Nanobody mutations at an interface with RbcX

The target is the RuBisCO chaperone RbcX from Gloeobacterales: MDLKAITKATAKVLVSYLTYQAVRVVLDQLRETDPQRAIWFNQFSTAKTLQDGEAYLRELVAVDPALAMRVMTVREHLAEQVADFLPELVRTGVQQSNMDHRRQYIERTLQLESPAESEAETPND

Our starting nanobody, numbered sequentially along its chain, is: EVQLVESGGGLVQAGESLRLSCAASGSTSGIFLNGWYRQPPGKQREGVAAIFSNGITLYAESVKGRFAISKANAKNTVYLQMNSLRPEDTAVYYCKVLAGLDAYWGQGTQVTVSS

Predicted starting complex, target first:
């Protein structure tokens, strides 16, 4: 298989694979620094939930945004470590997807600091 | 820790083939990527081929169709089959593995292709 033959489906598999590897890195870090959080994170991060890395990250941002940010940072690092081989679509896709997740989190945080949003979880009635 | 040993380099004529080997030892179960890089004379090191533990392979455009990467998991050995060699393929070839955030490199093996 060569770089010109990478399809959208193959790119999605590679991004989900890098996300899985990033979760393993963060899990190993947590086992040394915060074992209770590592137990929870391991239970949250099953092979089934990690099949779709983007769906996984959306769920993680909702329940533990700090860990989600760590996973996104680590998966960017992994993509950079293989930049000479990683298809441009996959590398750019990781960067853009992380930007979108981070933007969504910031928007939710600003809404939660509004008195109306803290009670309703809706942007406007 | 992972230790890497390359072998199979040498002097060949243009159009001939070589197979490079990279044997990994130590804590190899965490390896998720095996790759080959090369450093041509007077140039920066460049990526050549990679194989992910999920089986996906990637190649530099300059070697596409001529080189093939493969892995024998039982031996923890990655191979680079290099066919239709050209003088511009002359370089020191290095293997690399990634395990978590750690990168490990071999010592390099010389490939020289004469015209």
């Amino acid at each position: 298989m060569d770089l010109k033959a990478i399809t959208k489906a193959t790119a999605k598999v590679l991004v989900s694979y890098l996300t899985y590897q990033a979760v393993r890195v963060v899990l190993d870090q947590l086992r040394e620094t915060d074992p209770q959080r590592a137990i929870w994170f391991n239970q949250f991060s099953t092979a089934k939930t990690l099949q779709d890395g983007e769906a996984y990250l959306r769920e993680l941002v909702a329940v533990d945004p700090a860990l989600a940010m760590r996973v996104m940072t680590v998966r960017e690092h992994l993509a950079e470590q293989v930049a000479d081989f990683l298809p441009e679509l996959v590398r750019t896709g990781v960067q853009q997807s992380n930007m979108d997740h981070r933007r969504q989190y910031i928007e939710r945080t600003l809404q939660l600091e509004s008195p109306a949003e803290s009670e309703a979880e809706t942007p406007n009635d | 820790e992972v230790q890497l040993v390359e072998s199979g380099g040498g002097l060949v004529q243009a159009g001939e083939s070589l197979r490079l080997s990279c044997a990994a030892s130590g804590s190899t179960s965490g390896i998720f990527l095996n790759g080959w890089y090369r450093q041509p004379p007077g140039k920066q090191r460049e990526g050549v081929a990679a194989i992910f533990s999920n089986g996906i392979t990637l190649y530099a455009e300059s070697v596409k169709g001529r080189f093939a990467i493969s892995k024998a998991n039982a031996k923890n050995t990655v191979y680079l089959q290099m066919n239709s060699l050209r003088p511009e393929d002359t370089a020191v070839y290095y293997c690399k593995v990634l395990a978590g955030l750690d990168a490990y490199w071999g010592q390099g093996t010389q490939v020289t292709v004469s015209s």

Every structure and outcome here is computational, with a predicted interface, rather than an experiment, deciding how each variant fares.

Variant 1. We begin with Phe32→Ser/Ser53→Ala. In CDR1, Phe32 lies against target Tyr17, Gln21 and Leu78, while Ser53 in CDR2 hydrogen-bonds to Tyr17. The pair is computed to be unfavorable. Both new residues bond to Tyr17 through their backbones, but Ser32 packs only against Gln21. Losing a ring and a hydroxyl together probably leaves this patch poorly covered, so we keep the starting design as our baseline.

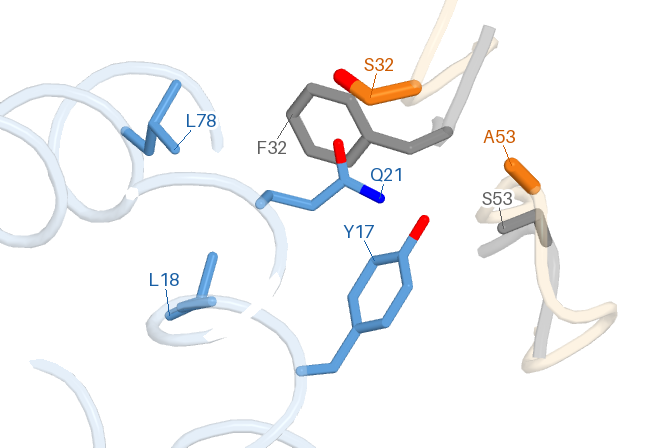
Phe32→Ser/Ser53→Ala beside target Tyr17, Gln21 and Leu78, with old side chains gray, new ones orange and target residues blue. Each close-up shows one of several predicted models, with close polar atoms joined by dashes; the description keeps to bonds found in a majority of the models.

Variant 2. Next is Phe52→Tyr/Leu58→Tyr, in CDR2. Phe52 contacts target Leu14 and Tyr17, and Leu58 contacts target Phe85 and Pro87. The modelled interface improves, making this the baseline. Tyr52 keeps the old contacts, reaches target Val82 and hydrogen-bonds to the backbone of Phe85. Tyr58 retains Phe85, and framework Tyr37 gains a hydrogen bond to target Asp84. Satisfying an exposed loop backbone plausibly helps, although we cannot separate the two mutations.

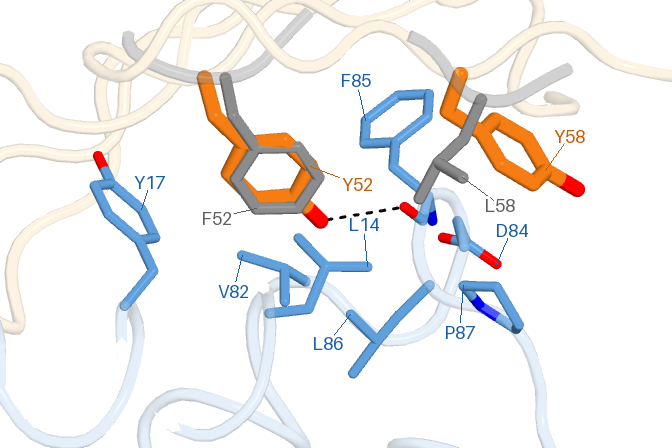
Phe52→Tyr/Leu58→Tyr with target Leu14, Tyr17, Val82, Phe85 and Pro87.

Variant 3. Now consider Tyr58→Ile/Gly100→Phe. Tyr58 rests on target Phe85, while Gly100 in CDR3 only grazes target Val25, Leu78 and Gln81. This is a much poorer predicted binder, with no reliable placement on the target. A ring may not fit where glycine sat, but either mutation could be responsible.

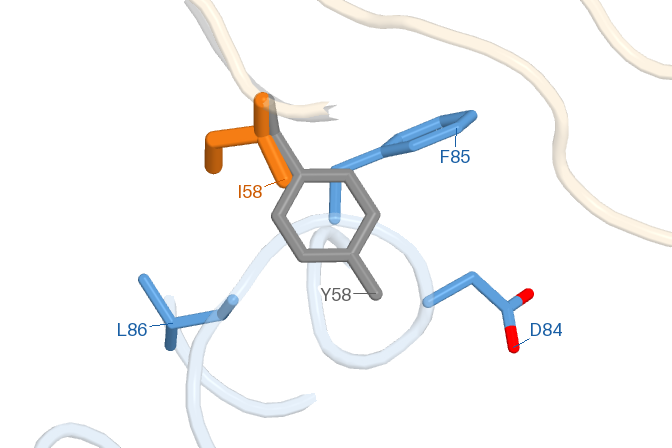
Tyr58→Ile near target Asp84, Phe85 and Leu86, overlaid on the baseline pose.

Variant 4. Gly100→Met, alone, puts a flexible hydrophobic chain at that same lightly touching position. It is predicted to diminish binding sharply, and the complex cannot be modelled with confidence. Glycine's sparse contacts evidently need not mean spare room: the loop may depend on its small size or backbone freedom.

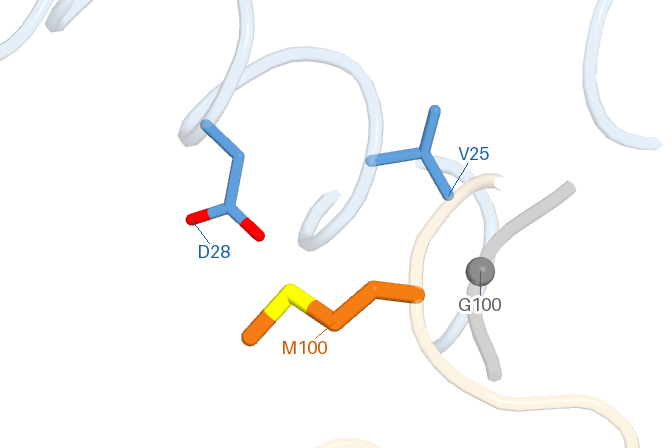
Gly100→Met near target Val25 and Asp28, overlaid on the baseline pose.

Variant 5. Take Tyr52→Thr/Tyr58→Phe. Tyr52 touches target Leu14, Tyr17 and Val82 and bonds to the Phe85 backbone, while Tyr58 leans on Phe85. The modelled interface deteriorates badly. Phe58 actually spreads across target Leu14, Phe85, Leu86 and Pro87, but Thr52 keeps only Tyr17. Threonine seems too short to reach the target loop, and extra packing nearby apparently cannot compensate.

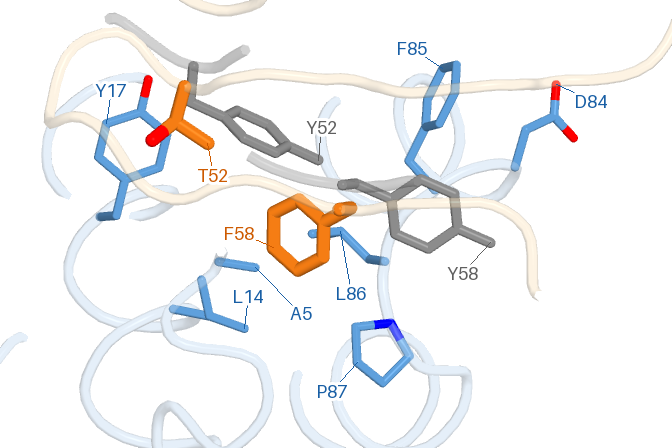
Tyr52→Thr/Tyr58→Phe with target Leu14, Tyr17, Phe85, Leu86 and Pro87.

Variant 6. Ala50→Trp enlarges a CDR2 residue whose methyl group meets target Phe85. We expect a far weaker binder from this prediction, which yields no dependable pose. The likely explanation is that alanine leaves space for the target's ring, and an indole crowds it out.

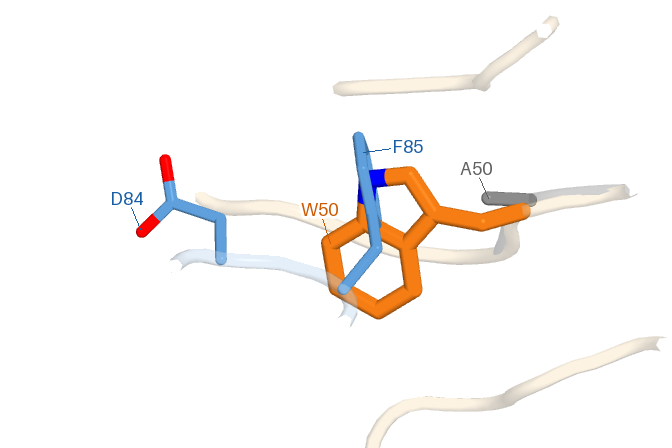
Ala50→Trp near target Asp84 and Phe85, overlaid on the baseline pose.

Variant 7. With Phe32→Thr/Ser53→His we revisit the residues that hydrogen-bond to target Tyr17. In this baseline, Phe32 also packs against target Tyr17, Gln21, Leu78 and Val82. The combination is computed to be strongly unfavorable, and no convincing complex emerges. Removing the ring at 32 is again a suspect, though histidine could also be too bulky at 53.

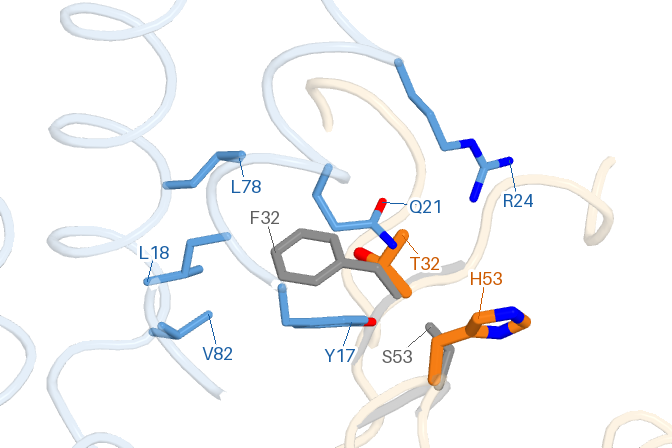
Phe32→Thr/Ser53→His near target Tyr17, Gln21, Leu78 and Val82, overlaid on the baseline pose.

Variant 8. Phe32→Trp changes only the ring lying among target Tyr17, Gln21, Leu78 and Val82. It is predicted to boost binding, and we carry it forward. Trp32 preserves those contacts and the backbone bond to Tyr17, and adds target Leu18. The broader ring probably fills this largely hydrophobic patch between helices more completely.

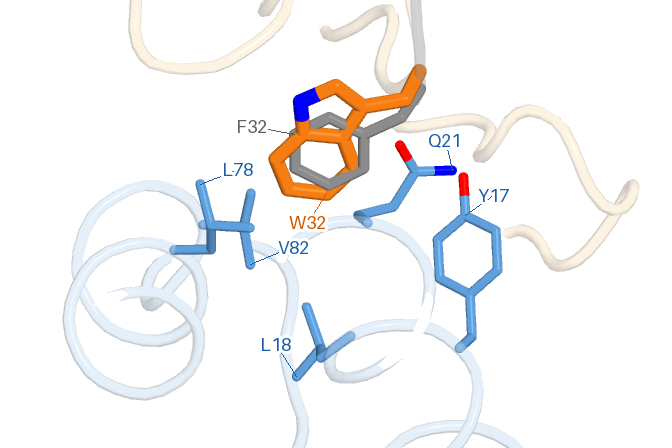
Phe32→Trp among target Tyr17, Leu18, Gln21, Leu78 and Val82.

Variant 9. Leu33→Phe/Gly100→Met combines mutations in CDR1 and CDR3. Leu33 contacts target Val82 and Phe85, and Gly100 skims target Val25, Leu78 and Gln81. The result is a far poorer predicted binder. The nanobody shifts position, and neither new residue holds a consistent contact. Met100 was already damaging alone, so we learn little about Phe33.

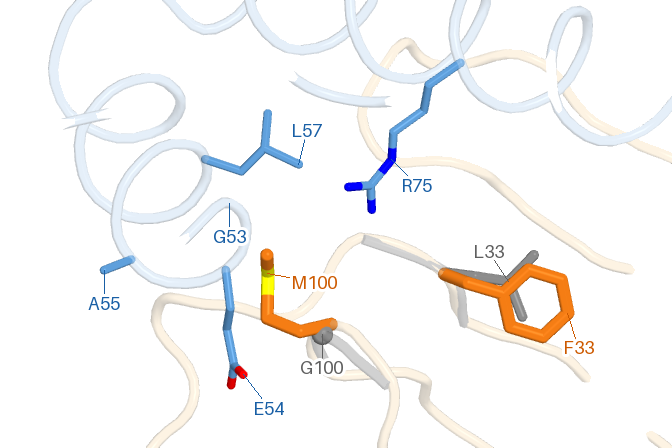
Leu33→Phe/Gly100→Met with target Gly53, Glu54, Ala55, Leu57 and Arg75, the baseline binder overlaid on the variant's pose.

Variant 10. Back in CDR2, we have Ile56→Met/Tyr58→Val. Ile56 touches target Leu14, and Tyr58 touches target Asp84 and Phe85. This is expected to be a stronger binder and becomes the baseline. Met56 stays on Leu14, while Val58 meets target Met1, Leu3 and Phe85. The binder's Thr57 now forms a backbone-to-backbone hydrogen bond with Met1, and its Ser53 bonds to target Gln21. A smaller residue at 58 may let the target's N-terminus settle alongside, but the credit belongs to the pair.

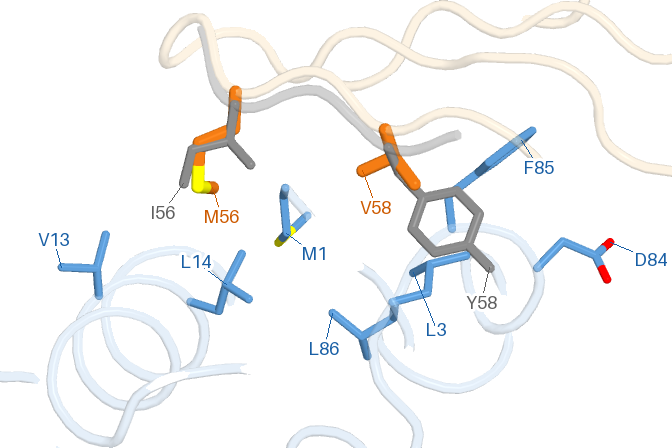
Ile56→Met/Tyr58→Val with target Met1, Leu3, Leu14, Asp84 and Phe85.

Variant 11. Tyr52→Trp alters the residue that packs against target Tyr17 and Val82 and bonds to the Phe85 backbone. Here the modelled interface deteriorates steeply. Trp52 contacts target Tyr17, Leu18 and Leu86, but loses Val82 and the hydrogen bond, and the binder's Ser53 lets go of target Gln21. This site seems to suit tyrosine's shape and hydroxyl more than sheer aromatic area.

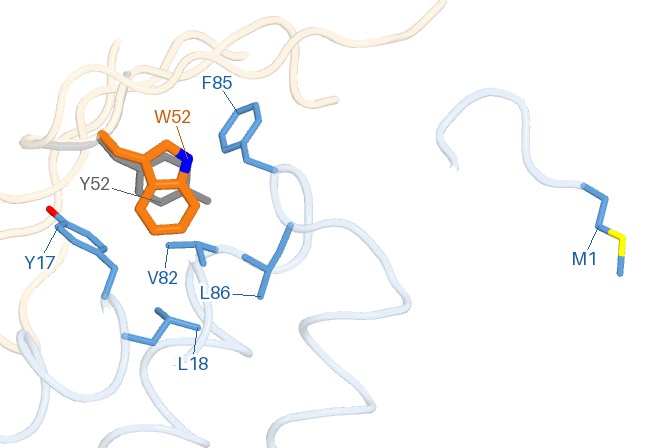
Tyr52→Trp among target Tyr17, Leu18, Val82, Phe85 and Leu86.

Variant 12. In CDR3, Leu98→Asn replaces a side chain resting against target Gln81. The mutation is computed to be highly unfavorable. Asn98 hardly reaches Gln81 or Val82, and CDR2 loses contacts with target Val82, Met1 and Leu3. Although glutamine is polar, its methylene groups offer a packing surface, which leucine presumably uses better than a short amide can.

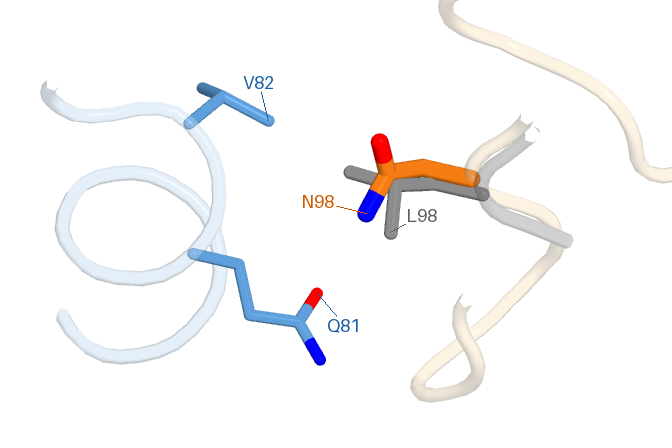
Leu98→Asn beside target Gln81 and Val82.

Variant 13. Consider Val58→Leu/Leu101→His. Val58 contacts target Met1, Leu3 and Phe85. Leu101, in CDR3, packs against target Val25 and His77, with a backbone hydrogen bond to Gln81. Together they are predicted to diminish binding greatly. Leu58 retains only Met1, and His101 keeps Val25 and the backbone bond but loses His77. Thinner packing at either site could explain the decline.

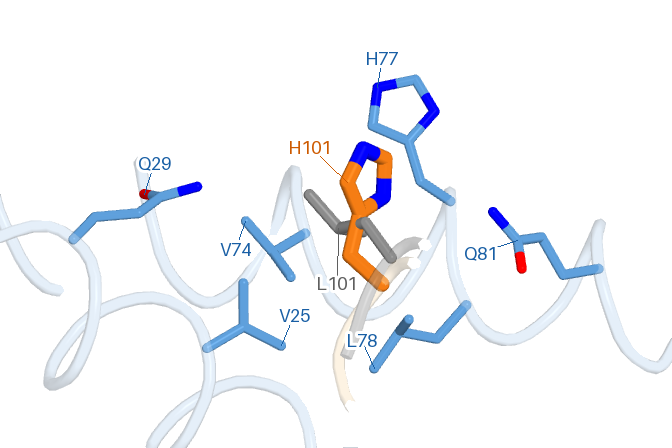
Leu101→His with target Val25, His77, Leu78 and Gln81.

Variant 14. Gly100→Pro places a compact, rigid residue where glycine brushes target Val25, Leu78 and Gln81. This is expected to be a much weaker binder, and its placement is uncertain. Since flexible methionine also fared badly, rigidity cannot be the whole story. The loop may need a conformation or close approach that only glycine allows.

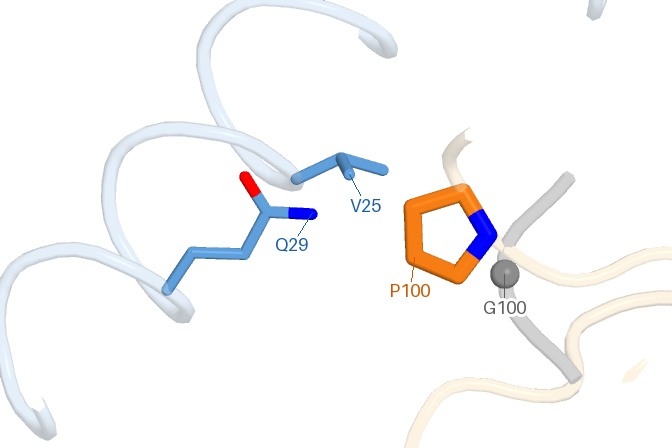
Gly100→Pro near target Val25 and Gln29.

Variant 15. Leu33→Ile swaps one isomer for another at a contact with target Val82. We get a markedly poorer predicted binder. Ile33 still touches Val82, so the local contact doesn't explain it. Elsewhere, the binder's Tyr52 loses Val82, and hydrogen bonds to target Gln21 and Met1 disappear. Branching closer to the backbone may nudge the neighboring loops out of position.

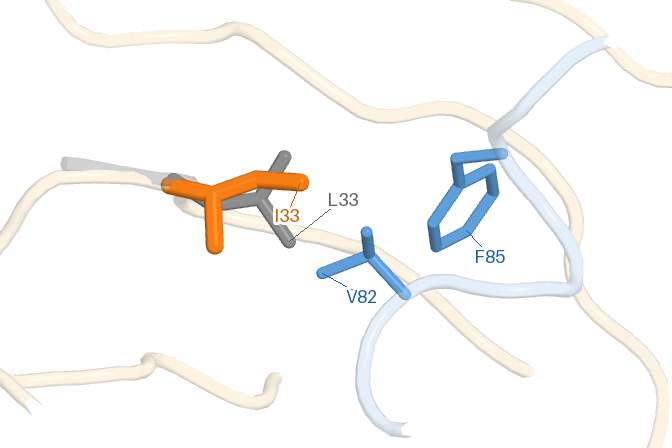
Leu33→Ile beside target Val82 and Phe85.

Variant 16. Now take Ser53→Gly/Leu101→Tyr. Ser53 hydrogen-bonds to target Tyr17 and Gln21, while Leu101 touches target Val25 and His77 and bonds through its backbone to Gln81. The modelled interface deteriorates. Gly53 keeps just the backbone bond to Tyr17. Tyr101 adds target Val74 to its packing but loses the Gln81 bond. The missing hydrogen bonds probably outweigh the added surface, though neither mutation is tested alone.

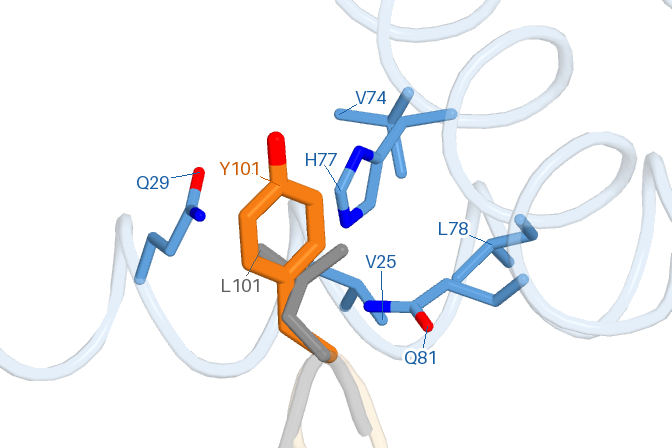
Leu101→Tyr with target Val25, Val74, His77 and Gln81.

The best design overall is therefore variant 10, which differs from the start by Phe32→Trp/Phe52→Tyr/Ile56→Met/Leu58→Val. It has a confidently modelled interface and is a far better predicted binder than the starting nanobody.

Its sequence is: EVQLVESGGGLVQAGESLRLSCAASGSTSGIWLNGWYRQPPGKQREGVAAIYSNGMTVYAESVKGRFAISKANAKNTVYLQMNSLRPEDTAVYYCKVLAGLDAYWGQGTQVTVSS

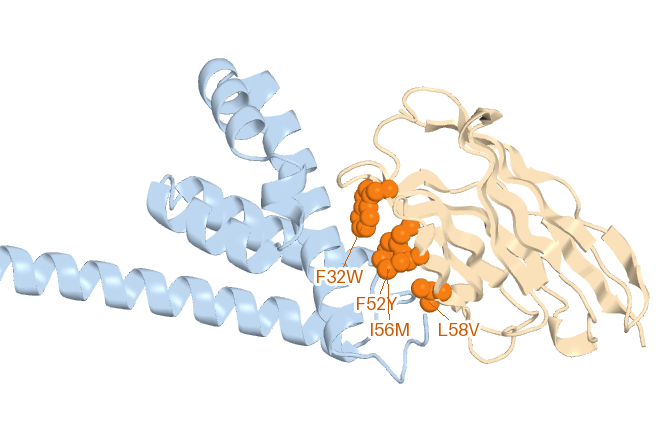
The final complex, with the target pale blue, the binder pale orange and side chains that differ from the start as orange spheres.

So what does RbcX want from a binder? The predictions favor a broad aromatic at binder position 32, with tryptophan covering target Tyr17, Leu18, Gln21, Leu78 and Val82. At 52 they favor tyrosine, which packs against the helices while hydrogen-bonding to the target's Phe85 backbone. Serine suits 53, where it bonds to target Tyr17 and Gln21, although its replacements were never tested alone.

Around that center, the predictions favor closely fitted hydrophobic groups. Met56 and Val58 work as a pair against target Leu14, Phe85 and the N-terminus, and leucines at 33, 98 and 101 meet target Val82, Gln81 and Val25, respectively. The binder's framework contributes too, with Tyr37 bonding to target Asp84 and Lys64 forming a salt bridge with target Asp2, though no variant probes either.

The predictions argue against bulk at binder position 50, replacing Gly100, tryptophan at 52, isoleucine at 33 and a short polar residue at 98. Shrinking the rings at 32 or 52 also looks costly, on the evidence of paired mutations. They favor added size where it extends existing packing while preserving the hydrogen bonds around it.